The target is a glutaredoxin from Candidatus Lokiarchaeota: MYEDIDFIEEDGKIATNELTVFALSTCGFCRRGLNFLRENEVKFRYVYVDKIDIEKKSKIKESLKKKFNRRVAFPFLVCNDEKAIVGFVKSDWEEICGL

The starting binder is an antibody Fv, numbered sequentially along each chain: VH: QVQLPESGPRLVKPSETLSLTCSVSGESISSSRYAYTWIRQHPGKGLEWIGNIYSNGITEYSPSLKTRLTISIDTSKNQFYLRLNSATAADTAVYYCARDNHNGLIVEANEEPETVWGQGTTVTVSS VL: DIVMTQSPLSLPVTPGEPASISCRSSQSQVDDDVTVDYDWYLQKPGQSPQLLIYLDDRRLSGVPDRFSGSGSGTYFTLKISRVEAEDVGVYYCMQDAPGLWTFGQGTKVEIK

Predicted complex (target, then binder):
């Protein structure tokens, strides 16, 4: 599903869950979400889907839509490939991180 | 089974506030997995979305109603509410509450939409 | 403003025959990075609306397989391969966008 994606890895002391953030480089809410994870020392990986080729971007969007039965919007936070949060909502992101 | 009965005054005078309550039974409304929704249906016309609320108090309002509209939630009473100020005859409709996971903020892999509607309540705005 | 236009608005049918309802949005996706979806609802006489099709073409569990959805961009279709008497009611398409739902005006399906 994501095998050909060069995710940016960010280390952190809090690694309870495997977190992947799909984001847009021009999105203020995406930057707020990524900075929230950095400030709280949470381990995660991310990709800016607007910075990869259009075929890979389209495959990511279709894969997320199919897996979660949900329209795609960014930031899209995936937890352990089982749960996702659509959009940056601080209280929900705190909960999924164990904060 | 989950049920969402609507309640409130069935007759509202022009310029007064239309107020409705949706009482949720069979489950707690404290979950971020659901959007809690108000929809109305005008006489002889189709459906119109009013707005959503989530358990954390975030709201989304129809642009056409936003200036008169307040949706609120009380998780301790398992209820959410509609207030529409400055009622006119154009607000006469059947009002439905609903909840669904299709527009929830948290979603789970391979989970199908689950939408539950109330039975609807008619509100008439008239002198 | 987004306008959802259904056609036809009234659809008399003979049981056993196919039926088709179309829905057109006045506006395609506003932002390439945000998706919108189209849902189909049925409101049977005296009942609340019920979801049939979501995410453009996915049939909800328990909905008979004679119902199917299709389309792309601004044009979407609901098909009933063999209409049954229990299929009467008003069908609504809905555009599901972040923070905004827009319903079509409805198509009344009734037996001839």
């Amino acid at each position: 599903m994501y095998e050909d994606i060069d995710f940016i890895e960010e280390d952190g002391k809090i690694a309870t869950n495997e977190l992947t953030v799909f984001a847009l480089s021009t999105c203020g809410f995406c930057r707020r979400g990524l900075n929230f994870l950095r400030e709280n020392e949470v381990k995660f990986r991310y990709v800016y889907v607007d910075k990869i080729d259009i075929e890979k971007k389209s495959k990511i969007k279709e894969s997320l839509k199919k897996k979660f039965n949900r329209r795609v919007a960014f930031p899209f936070l995936v937890c352990n490939d089982e749960k996702a949060i659509v959009g940056f909502v601080k209280s929900d992101w705190e909960e999924i991180c164990g904060l | 089974q989950v049920q969402l009965p609507e309640s409130g005054p069935r007759l509202v005078k022009p310029s007064e506030t239309l107020s409705l309550t949706c009482s949720v039974s069979g489950e707690s409304i404290s979950s971020s997995r659901y959007a809690y929704t108000w929809i109305r249906q005008h006489p002889g016309k189709g459906l119109e979305w009013i707005g959503n609320i989530y358990s954390n108090g975030i709201t989304e309002y129809s642009p056409s109603l936003k200036t008169r509209l307040t949706i609120s939630i009380d998780t301790s009473k398992n209820q959410f509410y509609l207030r529409l100020n400055s009622a006119t005859a154009a607000d006469t409709a059947v009002y439905y509450c609903a909840r669904d996971n299709h527009n929830g903020l948290i979603v789970e892999a391979n989970e199908e939409p689950e939408t539950v509607w109330g039975q609807g309540t008619t509100v008439t705005v008239s002198s | 403003d987004i306008v959802m236009t259904q056609s036809p608005l009234s659809l008399p049918v003979t049981p056993g025959e196919p039926a088709s309802i179309s829905c057109r949005s006045s506006q395609s996706q506003v932002d390439d990075d945000v998706t919108v979806d189209y849902d189909w609802y049925l409101q049977k006489p005296g009942q609340s609306p019920q979801l049939l099709i979501y995410l453009d073409d996915r049939r909800l569990s328990g909905v008979p397989d004679r119902f199917s959805g299709s389309g792309s961009g601004t044009y979407f279709t609901l098909k009933i391969s063999r209409v049954e008497a229990e299929d009467v009611g008003v069908y609504y398409c809905m555009q599901d966008a972040p923070g905004l739902w827009t319903f079509g005006q409805g198509t009344k399906v009734e037996i001839k």

The site has two parts. Heavy-chain CDR3 pairs backbone to backbone with the target strand from E82 to V86, laying side chains against target F68, R70 and K83. The light chain faces a basic patch, where its aspartates form salt bridges with target K57, K65 and R71. All structures and binding effects here are computed rather than measured. Each trial mutates the working design, meaning the best so far, and only predicted improvements carry forward.

Should light-chain R58→Y bind the target worse than the starting design?

Prediction: Yes, worse. The arginine rests against target K66 and hydrogen-bonds to target N69, whereas tyrosine only grazes the lysine and loses the bond. A long, flexible hydrogen-bond donor probably reaches this polar edge better than a rigid ring.

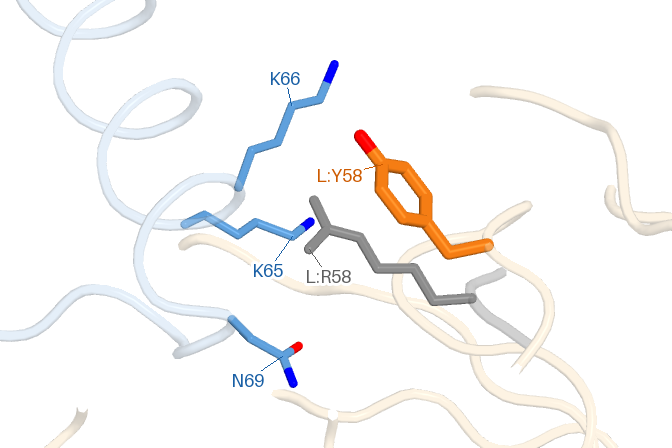
Light-chain R58→Y, with the old side chain gray, the new one orange, and target K65, K66 and N69 blue. In every panel, a dashed line is a polar contact in that particular model; some don't hold up in repeat predictions, and the text doesn't count them.

Would you keep or drop heavy-chain N110→L/light-chain D33→N?

Prediction: Drop it; binding is expected to suffer. The leucine retains the backbone bond to target K67 and adds packing there, but the light-chain salt bridge to target K57 becomes an ordinary hydrogen bond. Losing a negative charge beside the basic patch is a plausible cost, though neither mutation is tested alone.

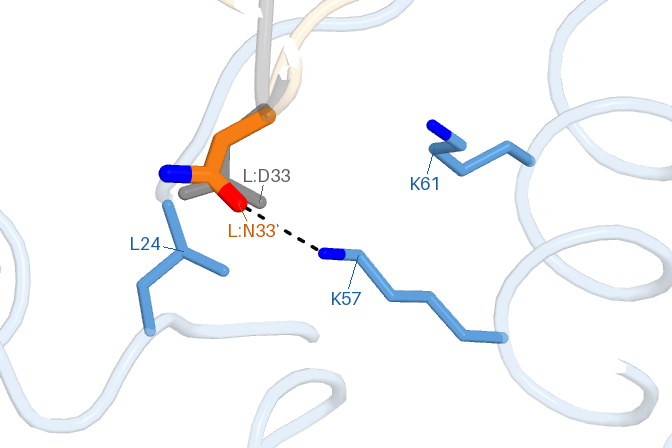
Light-chain D33→N beside target L24, K57 and K61.

Is heavy-chain E108→I a downgrade from the working design?

Prediction: No, an upgrade, and it joins the working design. Glutamate only brushes target F68, E82 and K83, while isoleucine settles against K83. A lysine has a hydrocarbon stem beneath its charged tip, which may explain why a nonpolar neighbour suits it. Removing an acid near target E82 may also help.

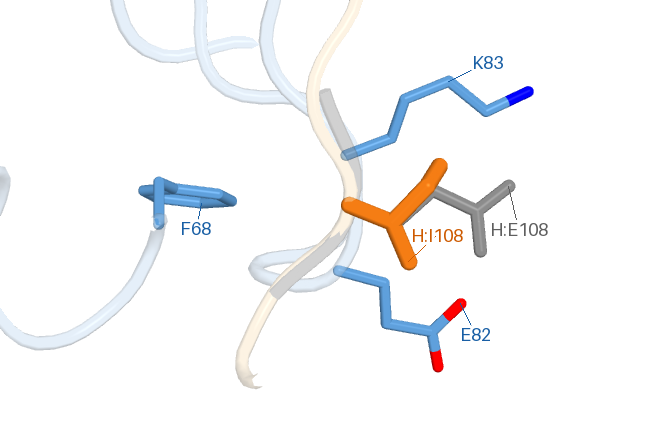
Heavy-chain E108→I beside target F68, E82 and K83.

Should we expect weaker binding from heavy-chain V107→W?

Prediction: Yes, far weaker. Valine fits among target F68, R70 and A84. Tryptophan reaches target F76 and V86, but the backbone bonds from heavy-chain G104 to target R70 and from heavy-chain L105 to target V86 disappear. The large ring seems to push the neighbouring backbone out of place, so new contacts need not mean a better fit.

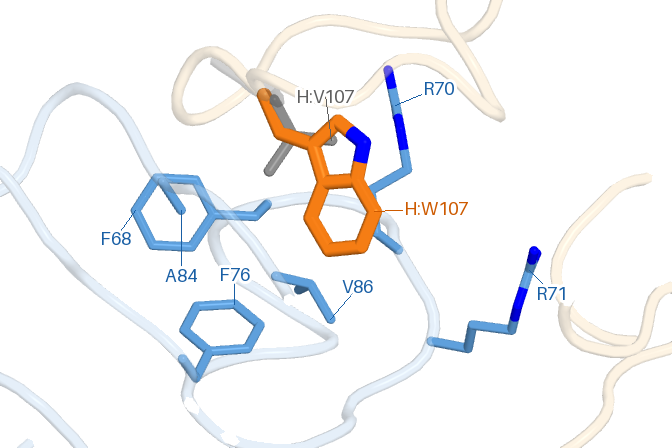
Heavy-chain V107→W among target F68, R70, F76, A84 and V86.

Would you keep light-chain D37→W or drop it?

Prediction: Either way; computed binding hardly shifts, so the aspartate stays. In the working design it only skims target K65 and R71. Tryptophan lies against both and against target R70, while light-chain D33 loses its packing against target L24. The added surface may merely offset that loss and the missing charge.

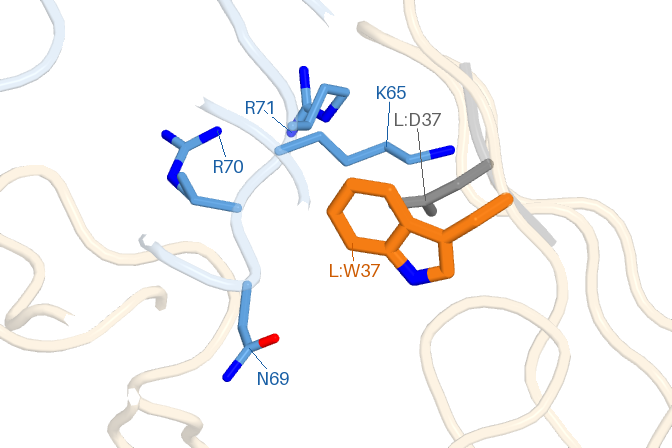
Light-chain D37→W beside target K65, N69, R70 and R71.

Does heavy-chain N101→Q/I106→V count as a downgrade?

Prediction: No, an upgrade, and both mutations carry forward. Heavy-chain position 101 has no lasting target contact before or after, and valine touches target K83 and D92 just as isoleucine does. Elsewhere, light-chain D32 gains a salt bridge to target K57, and heavy-chain H102 loses a hydrogen bond to target N69. These contacts do not clearly explain the gain or show which mutation supplies it.

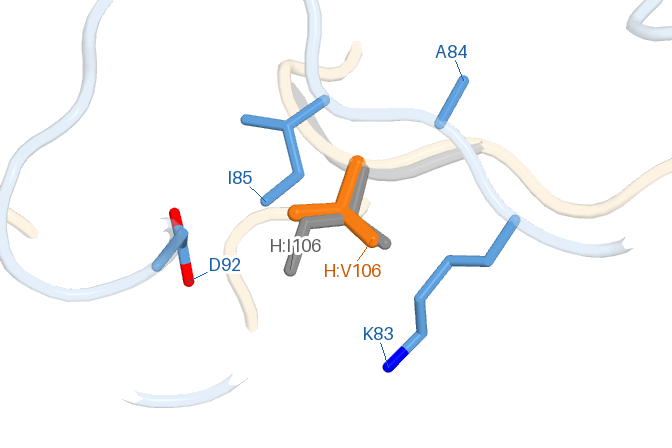
Heavy-chain I106→V beside target K83, A84, I85 and D92.

Should heavy-chain N56→K/N110→H bind worse than the working design?

Prediction: No, about the same, and neither is adopted. Lysine trades a glancing contact with target V89 for a salt bridge to target D92. Histidine preserves the backbone bond to target K67 and adds packing against it. Surface salt bridges often barely repay the cost of displacing water, which may be the case here.

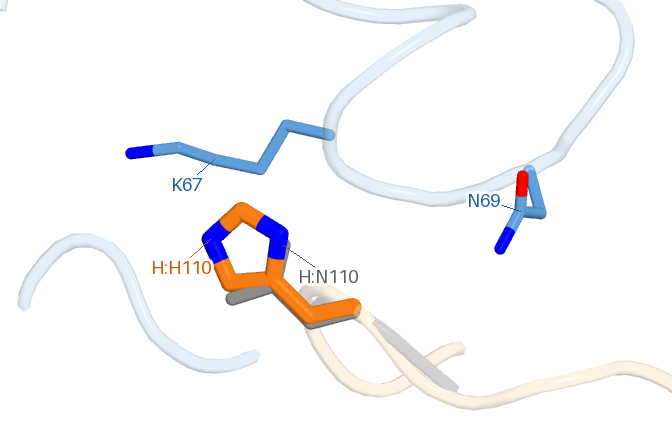
Heavy-chain N110→H beside target K67 and N69.

Is light-chain T35→D/A97→Y one to keep or to drop?

Prediction: Either way; modelled binding holds level, and the working design stands. Aspartate exchanges threonine's hydrogen bond to the target V72 backbone for a salt bridge with target K61, still leaning on target R71. Tyrosine finds no stable contact where alanine grazes that arginine, and light-chain R58 loses its hold on target K66. Gains and losses may cancel.

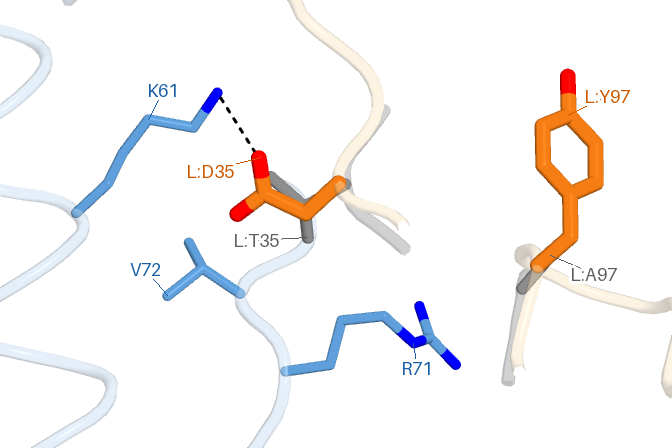
Light-chain T35→D/A97→Y with target K61, R71 and V72.

Would you call heavy-chain S32→D/N103→S a downgrade?

Prediction: No, essentially a lateral move, and it is not carried forward. Heavy-chain position 32 gives up its hydrogen bond to target D92 and places a like charge against it, while heavy-chain position 103 stays at the fringe near target R70. Two adjacent acids look unfavorable, and the contacts do not explain why no penalty appears.

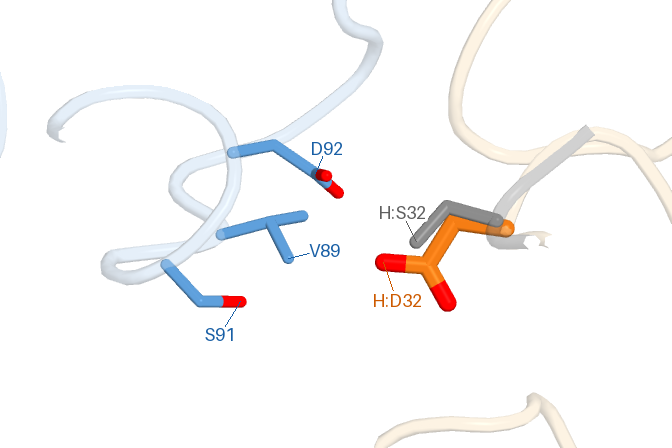
Heavy-chain S32→D beside target V89, S91 and D92.

Should heavy-chain L105→P weaken binding?

Prediction: No, it should stay about the same, so leucine remains. Proline loses the packing against target V89 but preserves the backbone bond with target V86. Although proline has no amide hydrogen to donate, its carbonyl can still accept a hydrogen bond. The backbone seems to matter more here than the side chain.

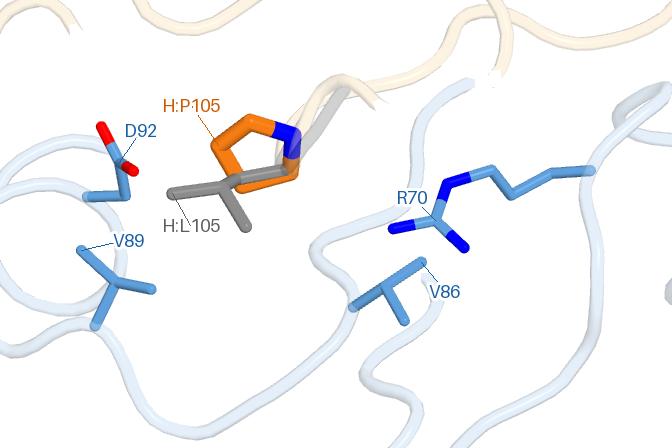
Heavy-chain L105→P with target R70, V86, V89 and D92.

Would you keep or drop heavy-chain N103→S/E111→N?

Prediction: Drop it; predicted binding suffers. Heavy-chain position 103 remains peripheral, and heavy-chain position 111 retains its backbone bond to target N69. Because the same serine appears in an earlier neutral pair, suspicion falls on losing the glutamate, whose charge may complement this basic face from a distance.

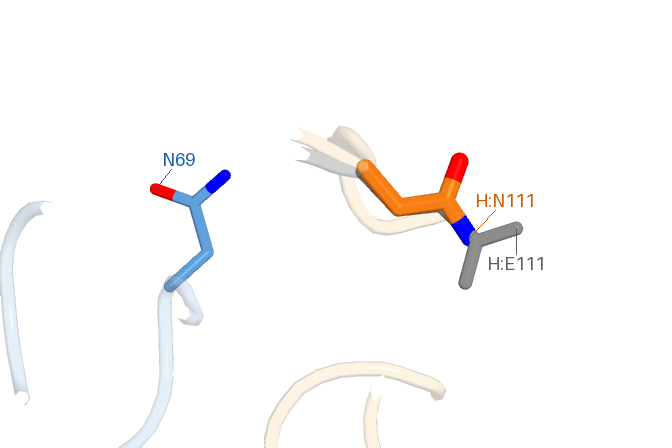
Heavy-chain E111→N beside target N69.

Is heavy-chain E111→Q/light-chain V36→P a step down from the working design?

Prediction: Yes, a downgrade. Glutamine holds the backbone bond to target N69, and proline, like valine, only brushes target R71. Light-chain D33 gains a salt bridge to target K61, but light-chain D32 and T35 lose hydrogen bonds to target K57 and V72. The lost charge, a loop constrained by proline, or both could be responsible.

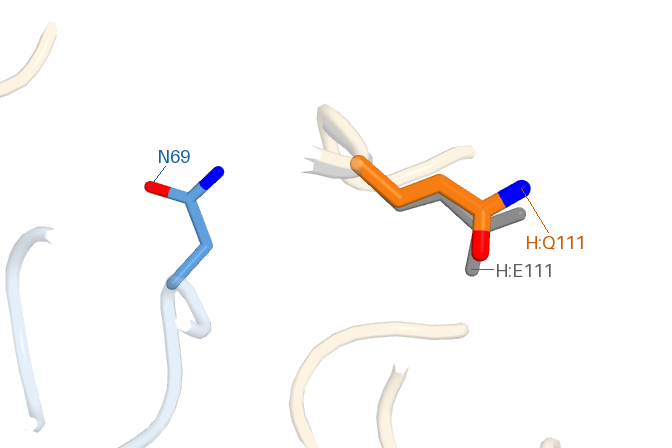
Heavy-chain E111→Q beside target N69.

Should heavy-chain N103→M/L105→V bind the target less well?

Prediction: No, about the same, leaving the working design unchanged. Methionine skims target R70 and R71 as asparagine does, and valine reproduces leucine's backbone bond to target V86 and its contact with target V89. Both positions appear tolerant of the side chains tried.

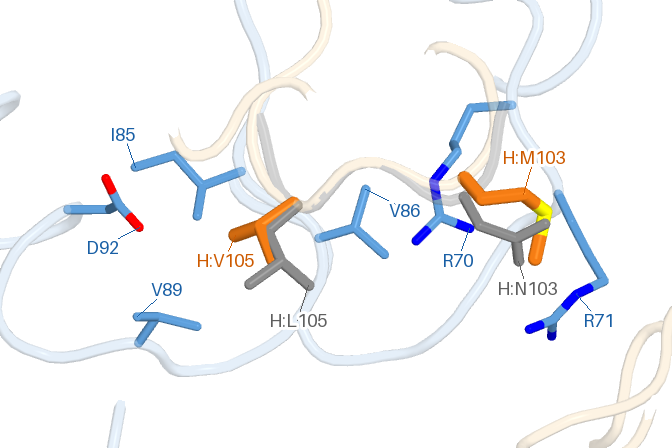
Heavy-chain N103→M/L105→V with target R70, R71, V86 and V89.

Would you keep heavy-chain E111→D or let it go?

Prediction: Let it go; binding is expected to weaken. The backbone bond to target N69 survives. Light-chain D32 loses its bond to target K57, but that also happens in neutral trials, so the contacts offer little explanation. Since aspartate is still negative, charge alone cannot account for the preference at this position. Glutamate's combination of length and charge may be what counts.

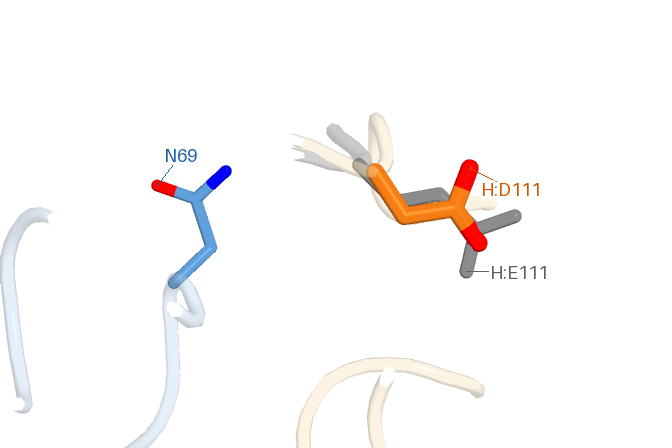
Heavy-chain E111→D beside target N69.

Should heavy-chain S32→N/light-chain T35→D be considered a downgrade?

Prediction: No, an upgrade, and both enter the working design. Asparagine maintains the hydrogen bond to target D92. Aspartate again swaps the bond to target V72 for a salt bridge with target K61, and light-chain D37 gains one with target R71. Better charge pairing is a plausible reason, but the same aspartate is neutral alongside light-chain A97→Y, so the credit belongs to the pair.

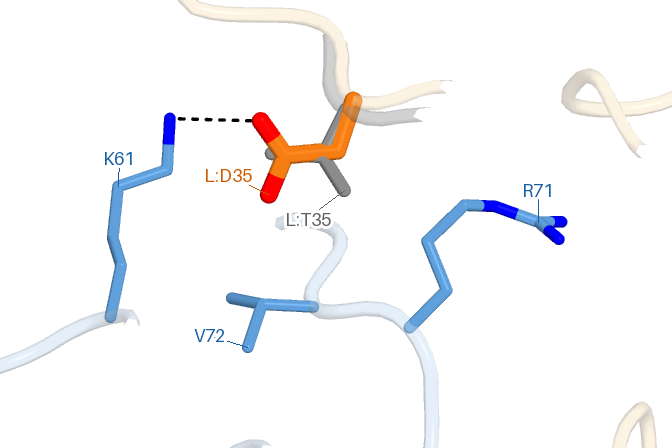
Light-chain T35→D beside target K61, R71 and V72.

Should heavy-chain V107→Y/A109→V bind worse than the working design?

Prediction: Yes, far worse. The new valine keeps alanine's contacts with target K67, F68 and E82. Tyrosine shifts its packing from target A84 to V86, and heavy-chain G104 loses its backbone bond to target R70. Heavy-chain P113 and light-chain Y54 also lose contacts with target N69. The resemblance to the tryptophan at this position suggests crowding by the ring, though the second mutation may contribute.

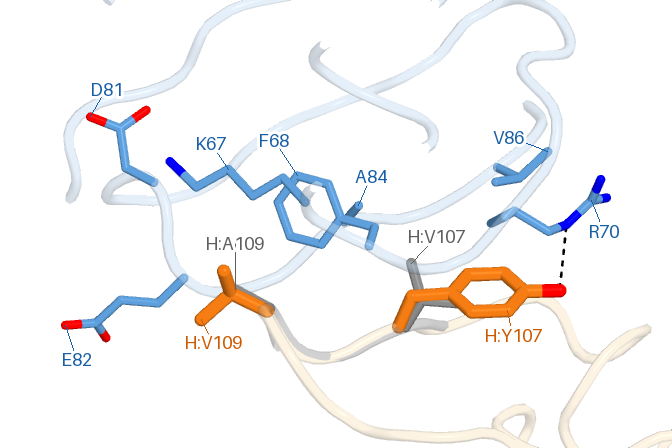
Heavy-chain V107→Y/A109→V among target K67, F68, R70, E82, A84 and V86.

Would you keep or drop heavy-chain V107→E/P113→S?

Prediction: Drop it; computed binding suffers greatly. Glutamate leaves valine's niche among target F68, R70 and A84 to form a salt bridge with target K83, and serine loses proline's contact with target N69. The binder shifts position, and its backbone bonds to target R70, A84 and V86 break. A charge is probably unwelcome in that niche, although losing the rigid proline may also loosen the loop.

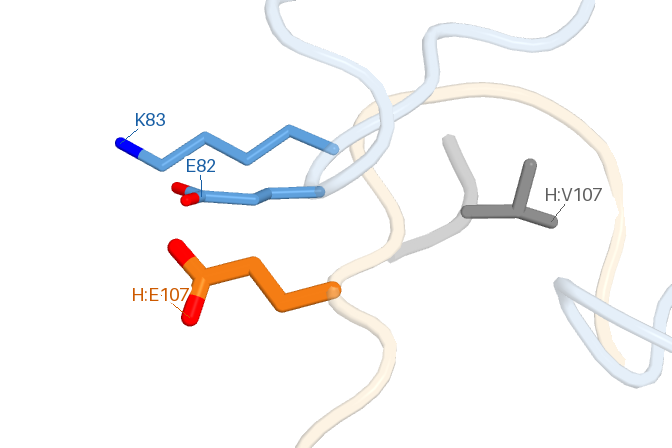
Heavy-chain V107→E near target E82 and K83, with the old binder laid onto the new pose.

The best design overall carries heavy-chain S32→N/N101→Q/I106→V/E108→I and light-chain T35→D. It is predicted to bind far better than the start, and its interface is modelled with confidence.

Its sequence is: VH: QVQLPESGPRLVKPSETLSLTCSVSGESISSNRYAYTWIRQHPGKGLEWIGNIYSNGITEYSPSLKTRLTISIDTSKNQFYLRLNSATAADTAVYYCARDQHNGLVVIANEEPETVWGQGTTVTVSS VL: DIVMTQSPLSLPVTPGEPASISCRSSQSQVDDDVDVDYDWYLQKPGQSPQLLIYLDDRRLSGVPDRFSGSGSGTYFTLKISRVEAEDVGVYYCMQDAPGLWTFGQGTKVEIK

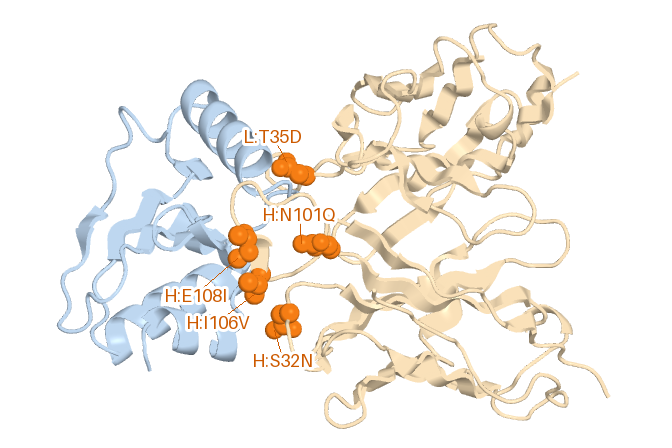
The whole final complex, with the target pale blue, the binder pale orange, and side chains that differ from the start as orange spheres.

For this target, the predictions favor a heavy-chain loop whose backbone at positions 105, 107 and 109 pairs with target V86, A84 and E82. Heavy-chain 107 does best as a compact, nonpolar valine, and heavy-chain 108 benefits from a hydrophobic side chain against target K83. Heavy-chain 111 prefers glutamate even to its close relatives, while heavy-chain 103 and 105 leave room for variation.

On the light chain, the predictions favor aspartates at 33, 35, 56 and 96, facing target K57, K61, K65 and R71, with arginine at light-chain 58 reaching target N69. They argue against aromatic bulk or a negative charge at heavy-chain 107 and, less directly, against neutralizing light-chain D33. Above all, they disfavor extra side-chain contacts that come at the expense of the heavy-chain loop's backbone bonds.